# Recognition of the HigA Antidote Surface by a Helical Minibinder

The surface to be covered lies on HigA family addiction module antidote protein, the antitoxin half of a bacterial toxin-antitoxin pair. It joins two kinds of ground. Helices supply greasy side chains, an exposed tryptophan and several charged residues; beside them, a loop supplies another tryptophan, prolines, a tyrosine and polar groups. The binder is a 79-residue helical minibinder. All structures and outcomes described here are computed, not measured in a laboratory.

Target sequence: MSKSTRKWTPDYASPPGWLLEEYLEVRGYSQAELARRCGLSLKLISDIIAGKAQIEPETALQFEEVFGLSATVWENMEAIYQLQLDKEAEAKKVEPKPKGQSLSASRAS

Starting binder sequence: DDFYFKQKLLSAVRDAIYDPGDLEEAEEKLEELFKEFPNEKVDSLFTKFLQVIKDYLSGKEDEKTLKEVMLEIIEVIFQ

Predicted starting complex, target first:
Amino acid sequence: MSKSTRKWTPDYASPPGWLLEEYLEVRGYSQAELARRCGLSLKLISDIIAGKAQIEPETALQFEEVFGLSATVWENMEAIYQLQLDKEAEAKKVEPKPKGQSLSASRAS
Amino acid sequence: DDFYFKQKLLSAVRDAIYDPGDLEEAEEKLEELFKEFPNEKVDSLFTKFLQVIKDYLSGKEDEKTLKEVMLEIIEVIFQ
């Protein structure tokens, strides 16, 4: 079986936690300082960066106030990222075939 | 939707910073994607971004400046 090596930009949604971390680095804020500026818990900020919590609309408004990037962008990045995760989870469930049974179109477990 | 396109552009900009070995390829893709934005400010920022990448790779510019320009492009793209 031959496969082409892909050599182009990834077809994926960047997680909003990554963007948040980049803003912190550029602005020189610690997570604790961002939490204080936003009136949010440090745990929430840390969880957003780690991808363990979503950016809620109220949180997005605070990020807009601190960083200037529209709350709509934060919300939309979160929504698209969650959609990508849902698509990936669905793709994992597409081939639930037993090993001893093969369809002509499927080779994956 | 226009936001999906902007997300692909954001991902391309991110890859240009985190995979500098492929920067020439990223420049070609960024140039193609930026043609879809009929906006002189975007063209100016793209030119600045390419110069900052080159300066960073040659040691004339630091990573923080590169990321500052990245965020500026993101802010303009998503206006």

In the starting model, two binder helices do most of the work. On helix 1, Phe3 lies against target Val73, Asn76, Met77 and Ile80; Leu10 touches Trp18 and Met77; Arg14 covers Trp18; and Lys8 forms a salt bridge with Asp11. On helix 4, Met70 touches Trp18 and Glu22, Leu71 reaches Glu22, Tyr23 and Val26, and Lys67 pairs with the acids Glu22 and Glu25. Helix 2 contributes only Lys29, against Trp8 of the loop. This starting binder is the first template.

## Methionine for Ile74, isoleucine for Glu75

This variant places methionine in place of Ile74 and isoleucine in place of Glu75, neighbors on helix 4. In the template, Ile74 only grazes target Trp18 and Leu19, while Glu75 hydrogen-bonds to Tyr23.

The pair is predicted to be deleterious, and the template stays as it is. Met74 still makes only marginal contact, and Ile75 exchanges the hydrogen bond for contact with Leu69. The whole pose also shifts. Loss of a polar partner for Tyr23 may contribute, but the two changes are not separated.

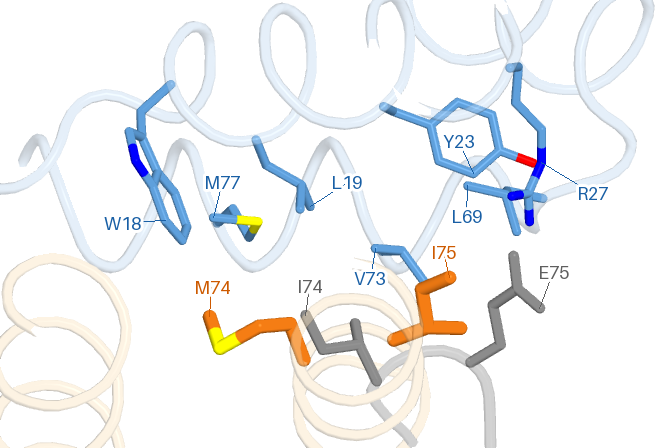
Close-up of Met74 and Ile75 (new side chains orange, old ones gray) with target residues Trp18, Leu19, Tyr23, Leu69 and Met77 among those in blue. Each close-up shows one of several predicted models, with close polar atoms joined by dashes; a bond that most other predictions lack is treated as absent in the text.

## Aspartate for Glu68, histidine for Phe78

Here aspartate replaces Glu68, and histidine replaces Phe78, both on helix 4. Glu68 rests on target Val26; Phe78, near the end of the chain, rests on Val73.

The prediction is strongly deleterious, so neither change is kept. The model no longer settles on a reliable placement of the binder, and new contacts cannot be read from it. Histidine is more polar than phenylalanine and probably a poorer partner for Val73, though the shortened acid could also matter.

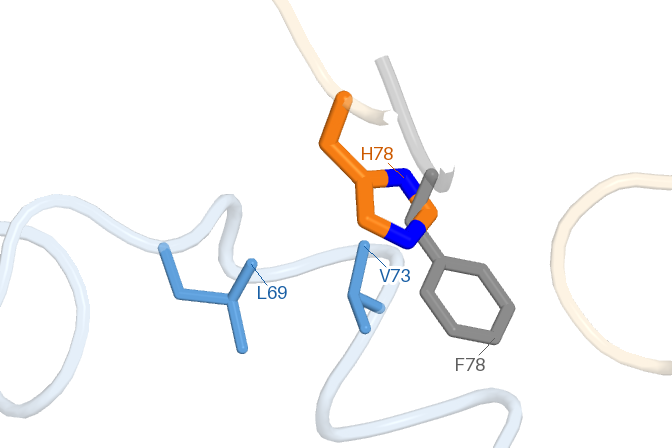
Close-up of the change from Phe78 to histidine, with target residues Leu69 and Val73.

## Glutamine for Lys29

The single change is glutamine in place of Lys29 on helix 2. The lysine lies against target Trp8 and has no acidic partner there.

Predicted binding is essentially unchanged: the variant is neutral, and the template keeps its lysine. Gln29 touches Trp8 just as Lys29 does, and nearby Glu25 of the binder gains contact with target Arg6. The positive charge at position 29 apparently counts for little.

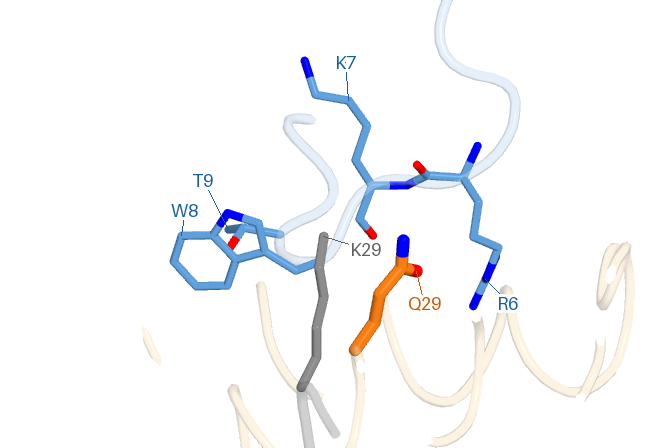
Close-up of the change from Lys29 to glutamine, with target residues Arg6, Lys7, Trp8 and Thr9.

## Tyrosine for Met70, isoleucine for Glu75

Two helix 4 positions change together: tyrosine in place of Met70, which touches target Trp18 and Glu22, and isoleucine in place of Glu75, which hydrogen-bonds to Tyr23.

A strongly deleterious effect is predicted, and the template is retained. Tyr70 finds no lasting contact with the target, Ile75 again turns to Leu69, and the pose moves. The bulkier, rigid ring may not fit where the flexible methionine does, but the loss at position 75 is mixed into the same result.

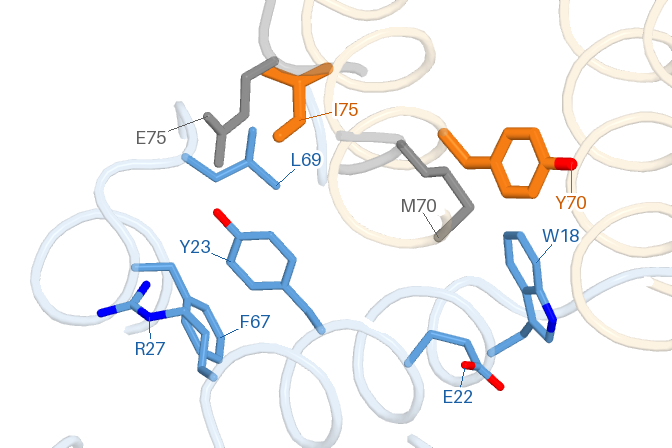
Close-up of Tyr70 and Ile75 replacing Met70 and Glu75, with target residues including Trp18, Glu22, Tyr23 and Leu69.

## Tyrosine for Ala26

This variant puts tyrosine in place of Ala26 on helix 2. The small alanine makes no lasting contact with the target, although Lys29, one turn along, already touches Trp8.

The change is predicted to be strongly beneficial, and Tyr26 is carried forward into a new template. It lies against Trp8, and on helix 1 Arg14 gains a hydrogen bond to target Tyr12 while Asp15 comes into contact with the same residue. A likely reason is that a large aromatic side chain covers a tryptophan that alanine is too short to reach.

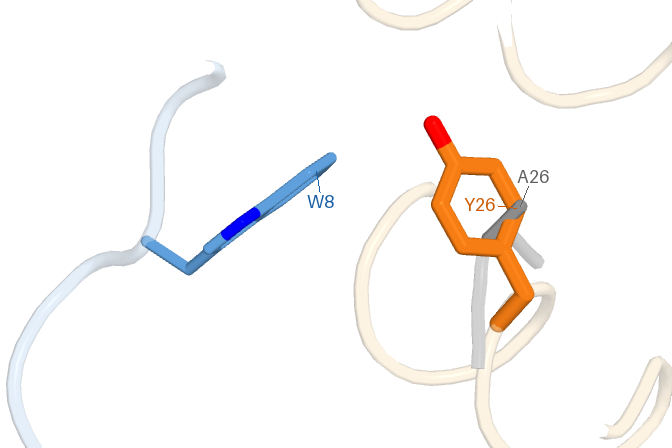
Close-up of the change from Ala26 to tyrosine beside target Trp8, with the old binder laid onto the new pose.

## Methionine for Tyr4, glutamine for Asp15

Both changes fall on helix 1: methionine in place of Tyr4, which rests on target Ile80, and glutamine in place of Asp15, which touches Tyr12 and hydrogen-bonds to it.

Together they are predicted to be beneficial, by a plain but smaller margin than the previous gain. Both are kept, so the template now carries Met4, Gln15 and Tyr26. Met4 holds the same contact with Ile80. Gln15 leaves Tyr12, hydrogen-bonds to the backbone of Lys7 and Thr9, and touches Trp8 and Thr9. Neutral glutamine probably suits these backbone groups, but the share due to each change is unknown.

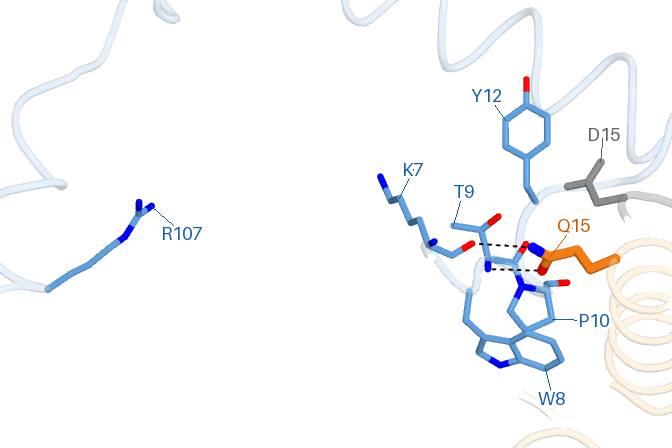
Close-up of the change from Asp15 to glutamine, with target residues Lys7, Trp8, Thr9, Pro10, Tyr12 and Arg107.

## Leucine for Gln7, leucine for Ser11

Leucine replaces two polar residues one turn apart on helix 1. Gln7 touches target Ile80; Ser11 touches Pro10 and hydrogen-bonds to Ser14 and to the backbone of Tyr12.

This greasier pair is predicted to be deleterious, and the template is left alone. Leu7 adds contact with Tyr12, and Leu11 touches Pro10 and Tyr12, but both hydrogen bonds from position 11 vanish. Lys8 also loses its salt bridge with Asp11. Extra greasy contact seems not to repay the lost polar ones.

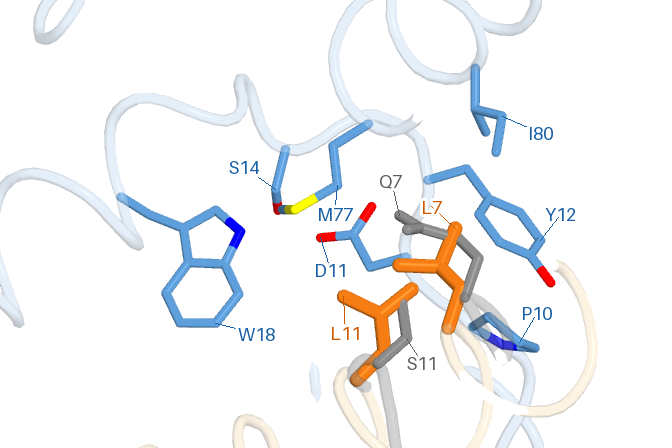
Close-up of Leu7 and Leu11 replacing Gln7 and Ser11, with target residues including Pro10, Tyr12, Ser14 and Ile80.

## Lysine for Arg14

Lysine takes the place of Arg14 on helix 1, preserving the positive charge. The arginine lies against target Trp18.

Despite its modest appearance, the change is predicted to be strongly deleterious, and Arg14 stays. Lys14 still touches Trp18, and Tyr18 of the binder even gains contacts with Trp18 and Glu22. Elsewhere, Ser11 loses its hydrogen bond to Ser14 and Glu25 its salt bridge with Arg6. The contacts do not fully explain so large a drop; arginine's broader head group may simply cover the tryptophan better.

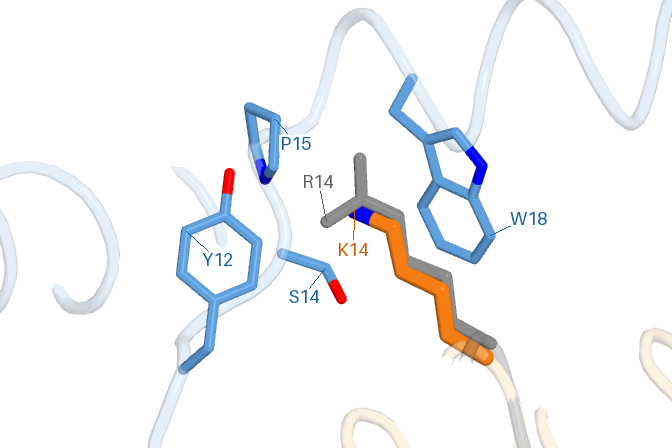
Close-up of the change from Arg14 to lysine, with target residues Tyr12, Ser14, Pro15 and Trp18.

## Aspartate for Glu25

Aspartate replaces Glu25 on helix 2, keeping the negative charge on a shorter side chain. In the template, Glu25 forms a salt bridge with target Arg6.

The predicted effect is neutral, and the glutamate remains. Asp25 no longer holds any steady contact with the target, presumably because it is too short, while Tyr18 of the binder gains contact with Trp18. The salt bridge to Arg6 appears dispensable.

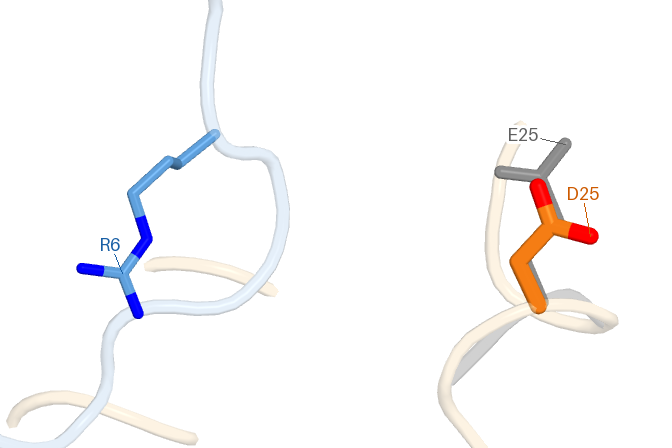
Close-up of the change from Glu25 to aspartate beside target Arg6.

## Phenylalanine for Met70, aspartate for Glu75

On helix 4, phenylalanine replaces Met70, which touches target Trp18 and Glu22, and aspartate replaces Glu75, which hydrogen-bonds to Tyr23.

The model judges this pair strongly deleterious, and the template does not change. Phe70 keeps Trp18 but drops Glu22; Asp75 retains the hydrogen bond to Tyr23. Since that bond survives, a poor fit of the aromatic ring at position 70 is a reasonable suspect, though not an isolated one.

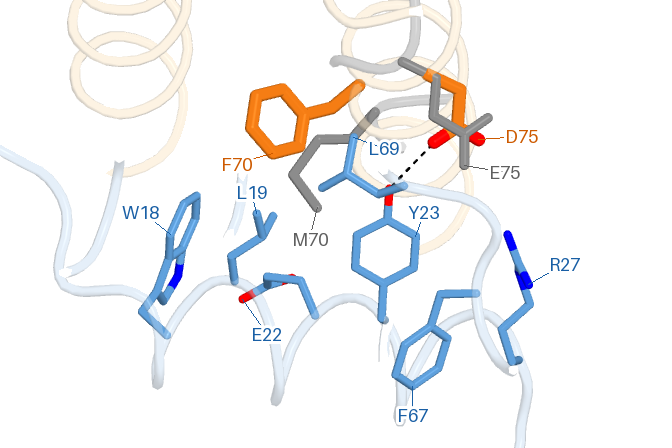
Close-up of Phe70 and Asp75 replacing Met70 and Glu75, with target residues including Trp18, Glu22 and Tyr23.

## Leucine for Ser11, lysine for Arg14

This variant combines leucine in place of Ser11 with lysine in place of Arg14, one turn apart on helix 1. Ser11 hydrogen-bonds to target Ser14 and the backbone of Tyr12; Arg14 covers Trp18.

A strongly deleterious outcome is predicted, and neither change is adopted. Leu11 keeps only contact with Tyr12. Lys14 stays on Trp18 and picks up a hydrogen bond to Ser14, yet the Lys8 salt bridge with Asp11 is lost. The lysine change is already predicted to be as damaging in kind by itself, so the leucine's share cannot be told.

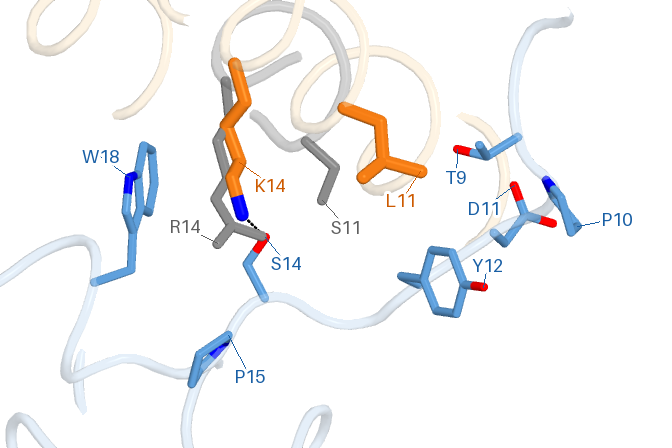
Close-up of Leu11 and Lys14 replacing Ser11 and Arg14, with target residues including Pro10, Tyr12, Ser14 and Trp18.

## Phenylalanine for Leu10

Phenylalanine replaces Leu10 on helix 1, where the leucine touches target Trp18 and Met77.

Predicted binding suffers badly: the change is strongly deleterious, and Leu10 remains. Phe10 keeps Met77 and reaches Ser14 and Leu19, but no longer touches Trp18. Met70, across on helix 4, loses Trp18 as well. The larger ring probably crowds a site that leucine fills neatly.

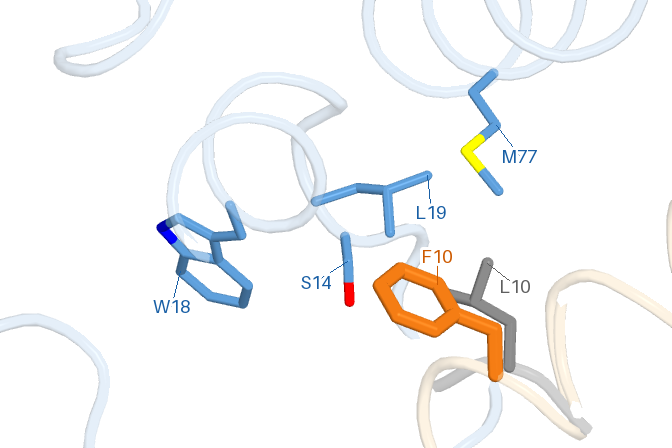
Close-up of the change from Leu10 to phenylalanine, with target residues Ser14, Trp18, Leu19 and Met77.

## Methionine for Gln7

Methionine replaces Gln7 on helix 1, whose only target contact is with Ile80.

The change is predicted to be neutral, and the template keeps glutamine. Met7 moves its contact from Ile80 to Met77, one greasy neighbor for another, while Glu25 loses its salt bridge with Arg6. Position 7 seems to tolerate either a polar or a greasy side chain of this size.

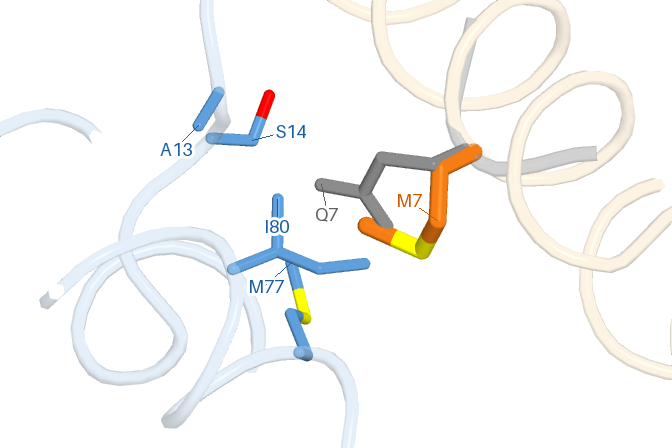
Close-up of the change from Gln7 to methionine, with target residues Ala13, Ser14, Met77 and Ile80.

## Lysine for Arg14, phenylalanine for Met70

Two residues that share target Trp18 change at once: lysine in place of Arg14 on helix 1, and phenylalanine in place of Met70 on helix 4, which also touches Glu22.

Again the prediction is strongly deleterious, and the template stands. Both newcomers still touch Trp18, but Phe70 gives up Glu22 and Ser11 loses its hydrogen bond to Ser14. Contact with the tryptophan is evidently not enough; how well each side chain fits may matter more.

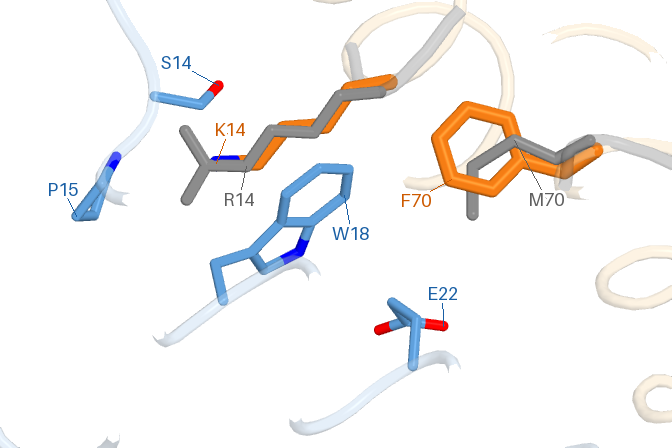
Close-up of Lys14 and Phe70 replacing Arg14 and Met70, with target residues Ser14, Pro15, Trp18 and Glu22.

## Asparagine for Lys8, glutamine for Ser11

On helix 1, asparagine replaces Lys8, which pairs with target Asp11 and touches Pro10, while glutamine replaces Ser11, which hydrogen-bonds to Ser14 and the backbone of Tyr12.

The combination is predicted to be strongly deleterious, leaving the template as before. Asn8 touches only Thr9. Gln11 keeps Pro10 and the bond to Ser14 but loses the one to the Tyr12 backbone. Uncharged asparagine cannot replace lysine's salt bridge with Asp11, a probable part of the cost.

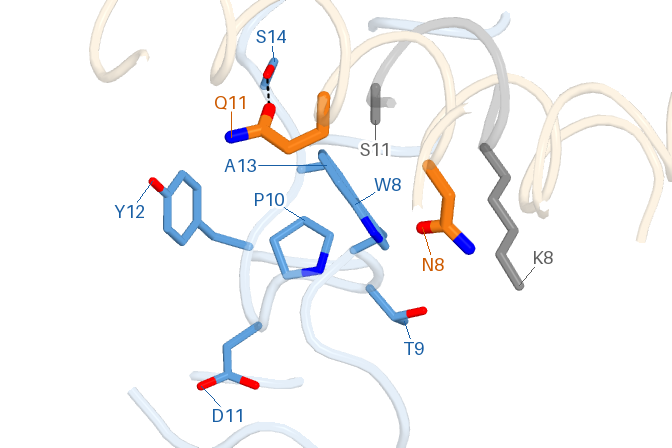
Close-up of Asn8 and Gln11 replacing Lys8 and Ser11, with target residues including Thr9, Pro10, Asp11, Tyr12 and Ser14.

## Tyrosine for Phe3

Tyrosine replaces Phe3 near the start of helix 1. The phenylalanine lies against target Val73, Asn76 and Ile80.

This change is predicted to be deleterious, and Phe3 is retained. Tyr3 touches only Asn76, giving up both greasy partners. The added hydroxyl is probably unwelcome beside valine and isoleucine.

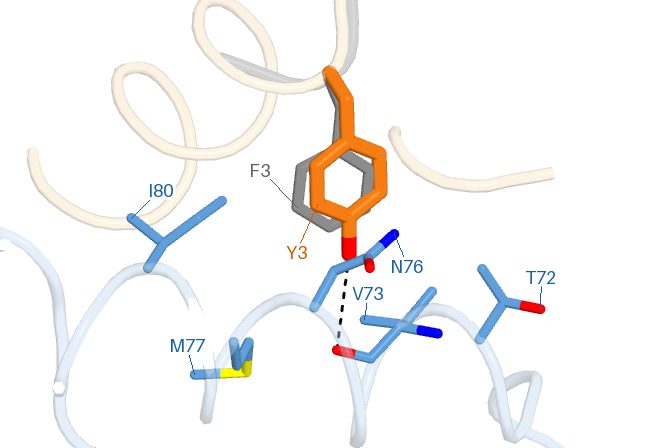
Close-up of the change from Phe3 to tyrosine, with target residues Thr72, Val73, Asn76, Met77 and Ile80.

## Tyrosine for Glu25, glutamine for Lys64

Tyrosine replaces Glu25 on helix 2, which pairs with target Arg6, and glutamine replaces Lys64 on helix 4, which touches Val26.

The pair is predicted to be neutral, so the template is unchanged. Tyr25 swaps the salt bridge for contact with Lys3 and Arg6, and Gln64 hydrogen-bonds to the backbone of Val26, while Gln15 loses contact with Trp8. Gains and losses may roughly cancel.

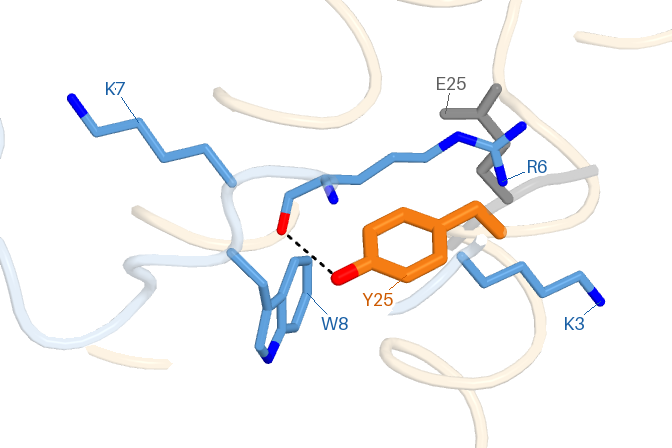
Close-up of the change from Glu25 to tyrosine, with target residues Lys3, Arg6, Lys7 and Trp8.

## The final design

The best design is the template carrying Met4, Gln15 and Tyr26, predicted to be far better than the starting binder.

Final binder sequence: DDFMFKQKLLSAVRQAIYDPGDLEEYEEKLEELFKEFPNEKVDSLFTKFLQVIKDYLSGKEDEKTLKEVMLEIIEVIFQ

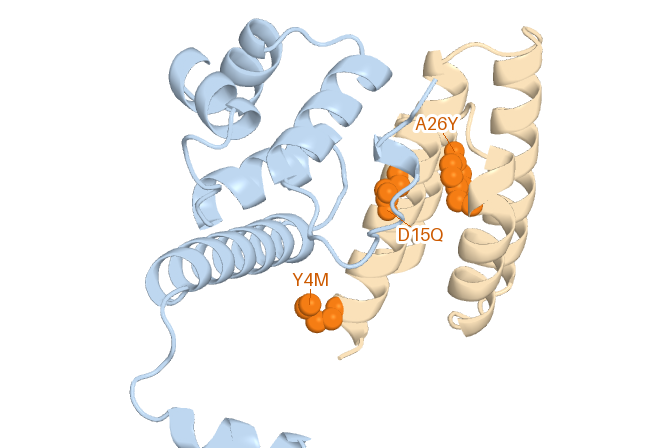
The whole final complex, with the target pale blue, the binder pale orange, and the side chains that differ from the start shown as orange spheres.

## What this surface asks of a binder

The predictions favor an aromatic cover for the loop tryptophan, Trp8: tyrosine at binder position 26 gives the largest gain, and it does so alone. Glutamine at 15, beside it, can reach the backbone of Lys7 and Thr9, though its benefit is predicted only together with methionine at 4.

Around target Trp18, shape appears to matter as much as contact. Arginine is favored at 14 over lysine, and leucine at 10 over phenylalanine. Methionine at 70 looks best kept, since every variant with an aromatic ring there fares far worse, but always alongside another change. Phenylalanine at 3 suits the greasy patch of Val73 and Ile80 better than tyrosine. Phenylalanine at 78 probably does similar work, though its replacement is never tested alone.

Polar pairings deserve care. Lysine at 8 facing Asp11, serine at 11 facing Ser14 and the Tyr12 backbone, and glutamate at 75 facing Tyr23 are all worth keeping, with the caution that each is changed only in company. Positions 7, 25 and 29 are more forgiving: methionine at 7, aspartate at 25 and glutamine at 29 are each predicted to be neutral. The salt bridge to Arg6 is therefore no priority.

What the predictions advise against is trading matched polar contacts for extra grease, adding polarity beside Val73 and Ile80, or forcing larger rings against Trp18.